# Mutating a minibinder against a probable molybdenum cofactor guanylyltransferase

The target is a probable molybdenum cofactor guanylyltransferase from Mycobacteriaceae.

Target sequence: MAMAGIVLAGGASRRMGRDKATLVVRGQTLVERVVATVGTRCAPVFVVAAPGQGLPELSAQILRDEVRGVGPLLATARGLRAAAASGLEWAFVCAVDMPHLTVRIIDELAAAAFSSAADAVLPWDGRDHYLAGVYRTALAVRADELVAAGERSMRALVDAGDTQRIVMEQRRELTNVNTPQDLD

Starting binder sequence: MKKILLVIDETPKGELWVSDDGKNFYPLDKKDAKELKKALESGSFKKFQKLLFKLIKKGKKEAQ

The two are predicted to dock like this:
Amino acid sequence: MAMAGIVLAGGASRRMGRDKATLVVRGQTLVERVVATVGTRCAPVFVVAAPGQGLPELSAQILRDEVRGVGPLLATARGLRAAAASGLEWAFVCAVDMPHLTVRIIDELAAAAFSSAADAVLPWDGRDHYLAGVYRTALAVRADELVAAGERSMRALVDAGDTQRIVMEQRRELTNVNTPQDLD
Amino acid sequence: MKKILLVIDETPKGELWVSDDGKNFYPLDKKDAKELKKALESGSFKKFQKLLFKLIKKGKKEAQ
């Protein structure tokens, strides 16, 4: 079963005065690492970027947010709309600051989603990982409605549909990277 | 080797169904669902996992 990829590269992640998506470690940006991993299992891959955000050349389609700082829900809605317009029923949604993602965890979540009636499947390892989950692209309509109602968080989207949490021990794949030291 | 797949399915109304194989799901009554939801919000993985195994075992008994 085919799945789109949605990588959220925008937002207020300018720690150390730099855009986290283009943080370079060992010759590669975080966005390049995540897109490469996601692209091994997902096609097409969409990168949702902030207005005017500089990005390297990527094997992905770039979608830009209309406004800055509106939170992950709007960015996810844009990605899900694009995936739906491309004919995909499912999309893997992740943050750009997860360079340790592996195809294995993507495969695990997709397998659970494809065999379920859920609208979303996400890992739980002591907390919900909304931006490492498999979502039905039909959720774009609900995401748009929630944004129009003033919601900004992924929790609102997940609460609005059937959701499966895949309970697992903490894994490196689910960690966020904030500094170059975190990659070592 | 048998693999365990711990899954919690939650409906929009907050109803919870639990599984240890991703295939057989057991509904939680309101009291157990409230207890599991509270454990999810606390972020205590160890307490949560222990409770989840207990609730799945209970669900298997009631299904027989």

All structures and binding effects described here are computed predictions, not measurements.

## Round 1: E10Y

Q: Does predicted binding rise after the binder mutation E10Y?

A: No, it falls sharply. In the starting design, our first reference, E10 sits on the binder's first strand, making a backbone hydrogen bond with target T163 and a salt bridge with target R165. Tyrosine rests against R165 but keeps neither interaction, which suggests that its bulky ring disturbs the pairing of the strands. The reference keeps E10.

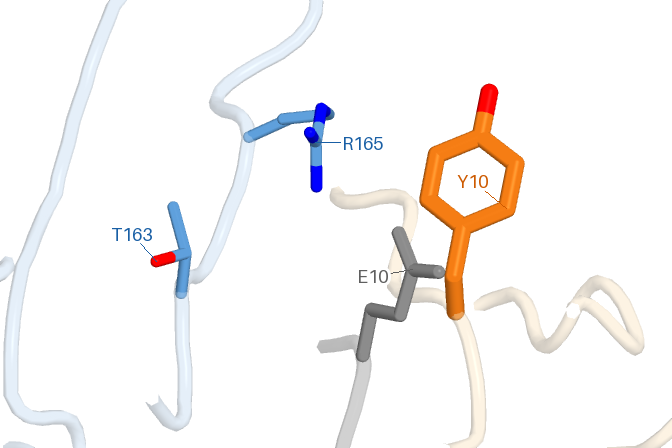
E10Y beside target T163 and R165, with the old side chain in gray, the new one in orange and target residues in blue. Throughout, dashed lines are the polar contacts of just the one model drawn; the discussion ignores those that don't recur across predictions.

## Round 2: E10Q

Q: In your view, does E10Q leave the target bound more firmly than the reference does?

A: Yes, more firmly, according to the prediction. Glutamine preserves the backbone bond with target T163 and trades the salt bridge for hydrogen bonds to target D159 and R165. A neutral amide of nearly the same shape may suit a site where an acid lies next to the arginine. E10Q joins the reference.

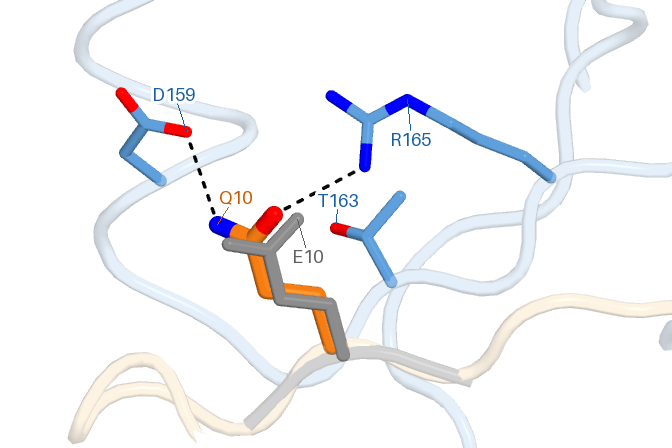
E10Q with target D159, T163 and R165.

## Round 3: I8Q

Q: Would you rate I8Q as positive, negative or null for predicted affinity?

A: Negative, most likely, and by a wide margin. On the binder's first strand, I8 pairs its backbone with target R165 and packs against target V167. Glutamine only grazes target D159 and T163, and the binder shifts position. Binder L6 loses its backbone bond with target V167, and binder V7 leaves target I166. A hydrophobic side chain here appears to anchor the strand, and I8 stays.

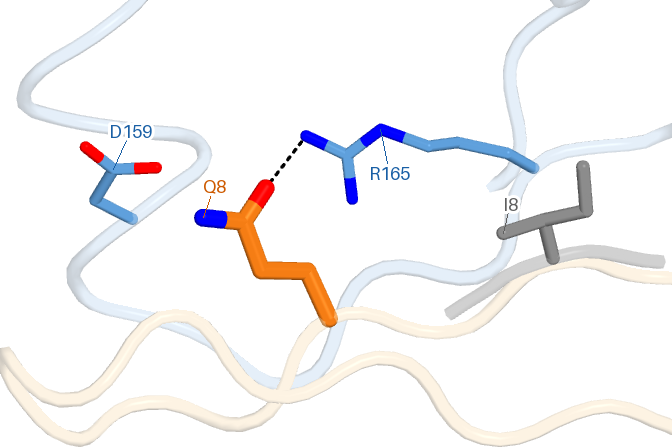
I8Q with target D159 and R165, the old binder overlaid on the new pose.

## Round 4: Q10L

Q: True or false: Q10L strengthens predicted binding?

A: False; modelled binding gets much weaker. Leucine retains the backbone bond with target T163 but cannot hydrogen-bond to target D159 or R165. Lost bonds need not be the whole cause, since leucine also branches nearer the backbone and may fit less easily. Q10 remains.

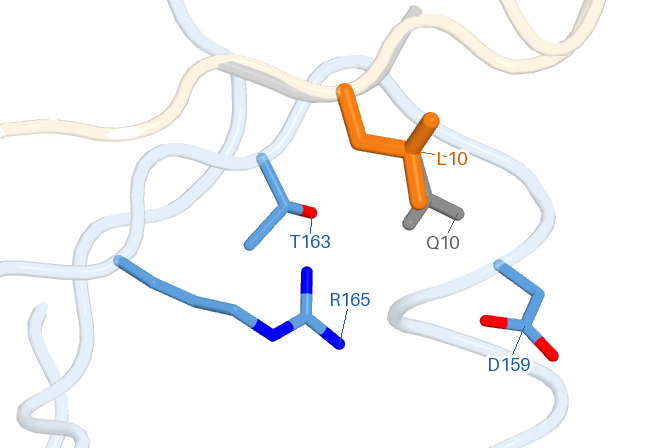
Q10L with target D159, T163 and R165.

## Round 5: L40I

Q: Can you determine whether binding rises after L40I?

A: It is predicted to fall. L40, in the binder's first helix, lies against target W124 and R165. Isoleucine keeps both contacts and adds a backbone hydrogen bond to W124, so the contacts do not explain the decline. The reference keeps leucine.

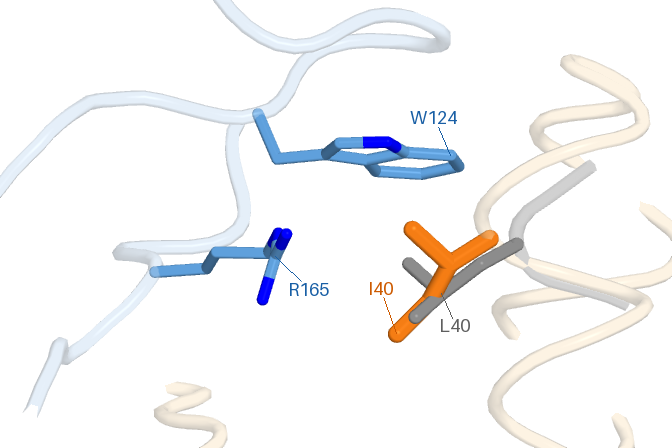
L40I with target W124 and R165.

## Round 6: L52I

Q: Do you expect L52I to hold the target more firmly than the reference does?

A: No, about as firmly in the model. L52, in the binder's second helix, touches target V167, whereas isoleucine makes no lasting contact with the target. That contact seems to contribute little. The mutation is not carried forward.

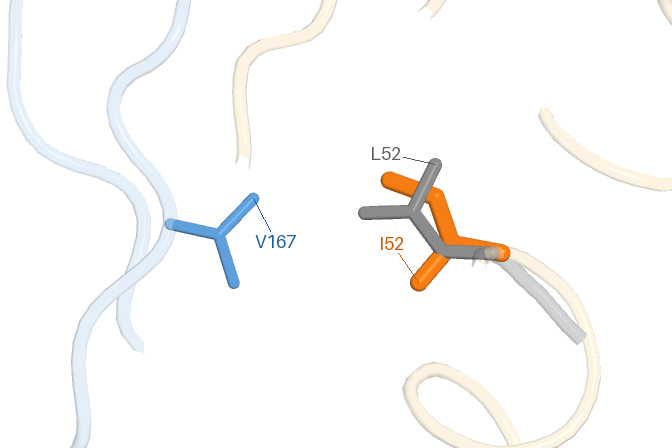
L52I with target V167.

## Round 7: D9H

Q: Is D9H positive, negative or null for predicted affinity?

A: Positive, most likely. On the binder's first strand, D9 packs against and hydrogen-bonds to target Q164, but its negative charge lies close to target D162. Histidine keeps the Q164 interactions, hydrogen-bonds to D162, and packs against target A118 and D162. Relief of repulsion and the added contacts may both help. The reference now carries D9H and E10Q.

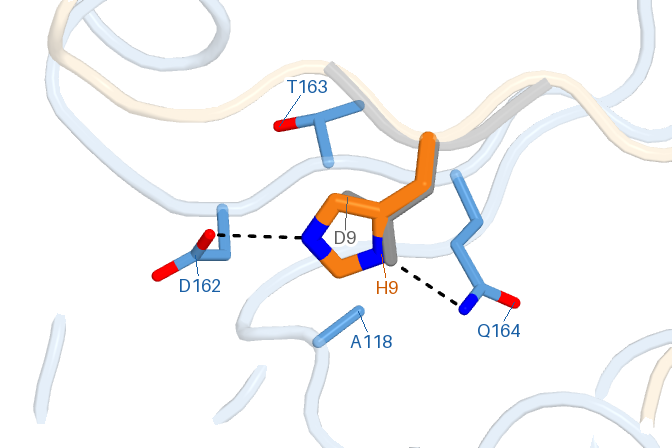
D9H with target A118, D162, T163 and Q164.

## Round 8: L5I

Q: True or false: L5I tightens binding to the target?

A: False; computed binding is essentially unchanged. Binder position 5 lies in a loop, where leucine and isoleucine alike only brush target I166. With so little contact, the position of the branch probably matters little. L5 stays.

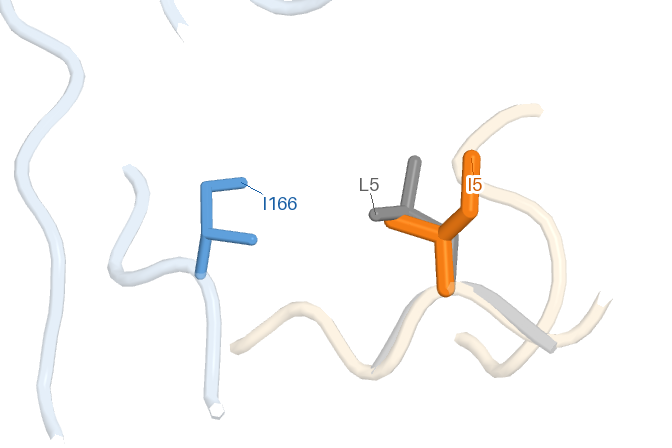
L5I with target I166.

## Round 9: P12K

Q: Does predicted binding go up after P12K?

A: No, it stays flat. P12, in the loop after the binder's first strand, rests against target G161 and D162. Lysine keeps the G161 contact and replaces packing against D162 with a backbone hydrogen bond, apparently an even exchange. The reference keeps proline.

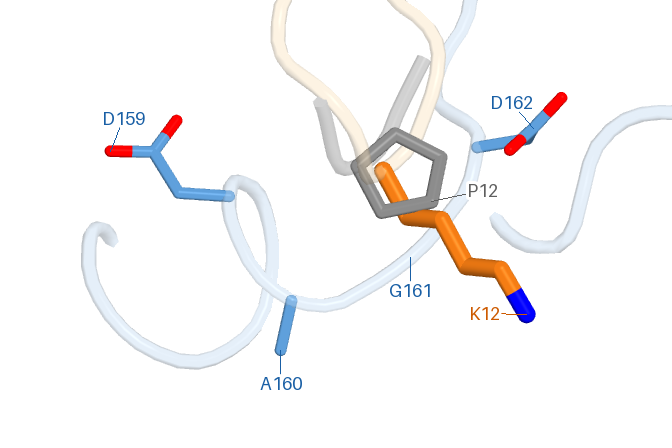
P12K with target D159, A160, G161 and D162.

## Round 10: P12R

Q: What is your sense of P12R: does it grip the target more firmly than the reference?

A: No, the predicted grip is about the same. Like lysine, arginine touches target G161 and makes a backbone hydrogen bond to target D162. It also forms salt bridges with target D119 and D162. The cost of ordering a long side chain and stripping water from the charges may cancel their benefit. P12 remains.

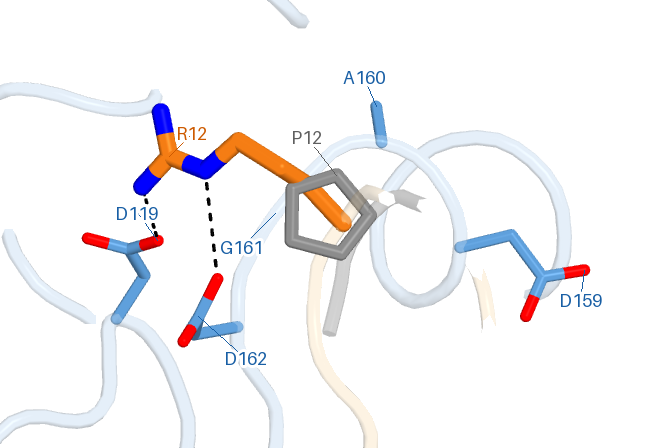
P12R with target D119, D159, A160, G161 and D162.

## Round 11: F48V

Q: How would you rate F48V for predicted affinity: positive, negative or null?

A: Positive, most likely. From the binder's second helix, both phenylalanine and valine pack against target W124 and V167. Some packing disappears elsewhere: binder L6 with target V167, binder L40 with target R165, and binder F45 with target W124. The smaller side chain may let the helix settle more comfortably, though the contacts alone do not account for the gain. F48V joins D9H and E10Q in the reference.

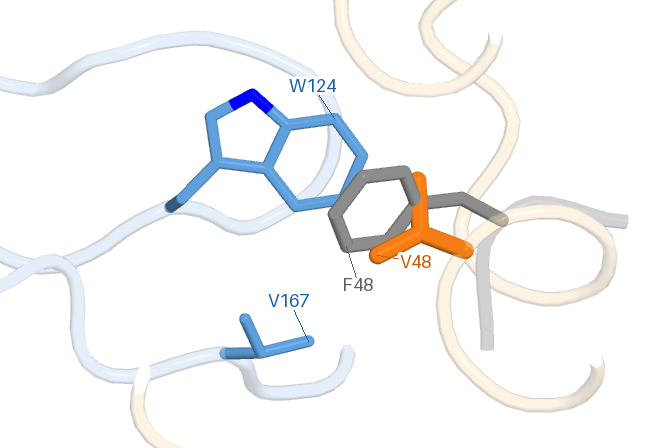
F48V with target W124 and V167.

## Round 12: H9R

Q: True or false: H9R strengthens binding to the target?

A: False; predicted binding hardly moves. Arginine forms a salt bridge with target D162 and still lies against target Q164, but gives up the hydrogen bond to Q164 and the contact with target A118. Its similar performance suggests that avoiding a negative charge near D162 matters more than the exact interaction formed. H9 stays.

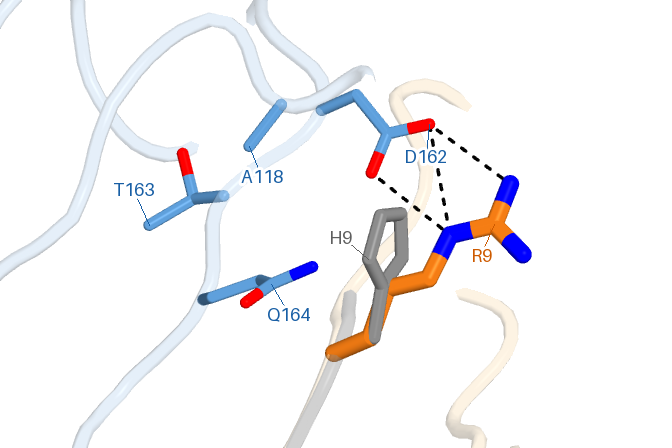
H9R with target A118, D162, T163 and Q164.

## Round 13: Q49R

Q: Does modelled binding rise with Q49R?

A: No, it stays level. Q49, in the binder's second helix, has no persistent contact with the target, and arginine only just reaches target E169. The charges are complementary, but their encounter is probably too marginal to count. The reference is unchanged.

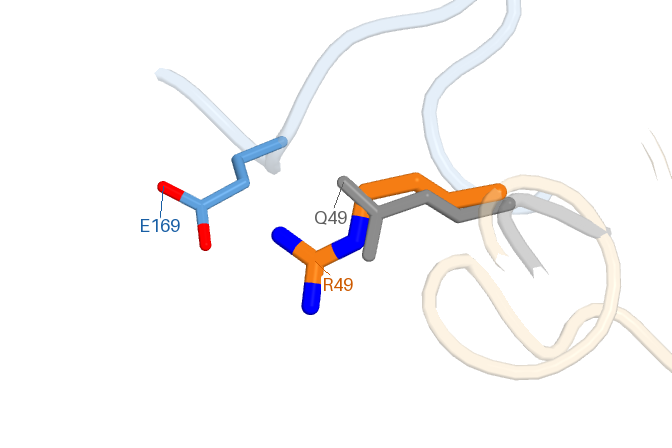
Q49R with target E169.

## Round 14: F45Y

Q: Would you say F45Y leaves the target more firmly bound than the reference does?

A: No, about as firmly, by the prediction. At this position in the binder's second helix, either ring lies against target V167, M168 and E169. The added hydroxyl gains no hydrogen bond to the target, so the shared ring presumably does the work. F45 is retained.

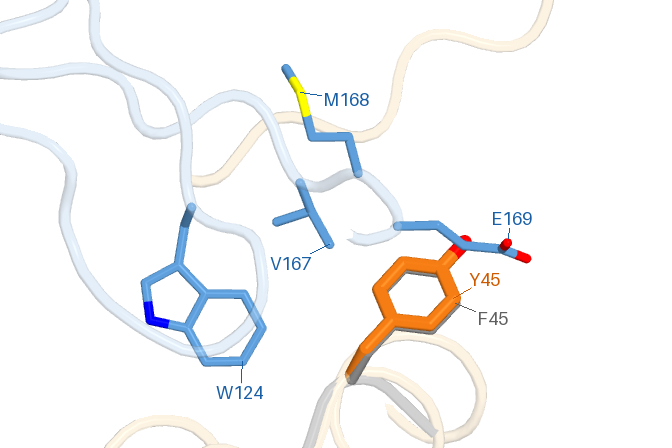
F45Y with target W124, V167, M168 and E169.

## Round 15: Q10M

Q: Is the effect of Q10M on predicted affinity positive, negative or null?

A: Null, most likely. Methionine keeps the backbone bond with target T163 and loses the hydrogen bonds to target D159 and R165. Leucine loses the same bonds and fares far worse, so those bonds cannot be the whole story. A flexible, slender side chain may be what this site needs, although methionine is tested with D9H and F48V present and leucine without them. Q10 stays.

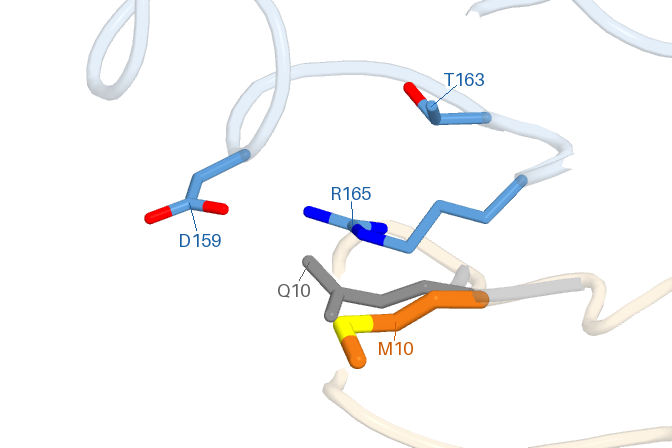
Q10M with target D159, T163 and R165.

## The final design

The best design overall carries D9H, E10Q and F48V, and is predicted to bind far better than the starting design.

Final binder sequence: MKKILLVIHQTPKGELWVSDDGKNFYPLDKKDAKELKKALESGSFKKVQKLLFKLIKKGKKEAQ

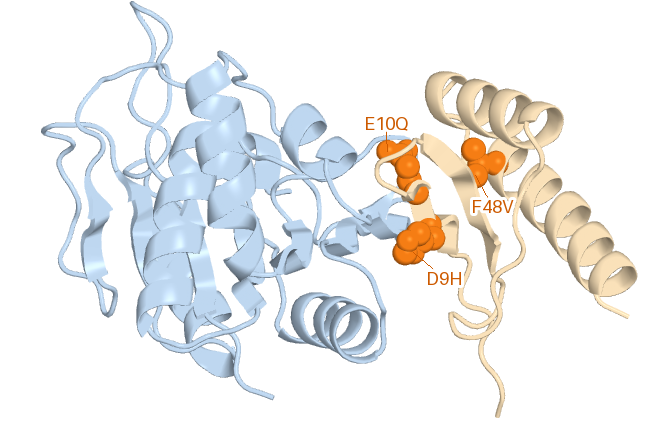
The whole final complex, with the target in pale blue, the binder in pale orange and the side chains changed by D9H, E10Q and F48V as orange spheres.

## What this target wants from a binder

The predictions favor a binder strand paired with the target strand running from T163 to V167. Binder L6, I8 and Q10 make backbone hydrogen bonds with target V167, R165 and T163, respectively, while binder V7 lies against target Q164 and I166.

Along that binder strand, they favor hydrophobic isoleucine at position 8, and histidine or arginine at position 9 to partner target D162. At position 10 they favor a neutral, flexible side chain such as glutamine or methionine.

The binder's helices cover target W124 and V167 through E169. Here the predictions favor leucine over isoleucine at binder position 40 and valine over phenylalanine at 48, and accept phenylalanine or tyrosine at 45.

The binder residues to avoid, on these predictions, are glutamine at 8, acids at 9 or 10, and leucine or tyrosine at 10. The mutations tried at 5, 12, 49 and 52 make little difference to predicted binding, even where they add salt bridges.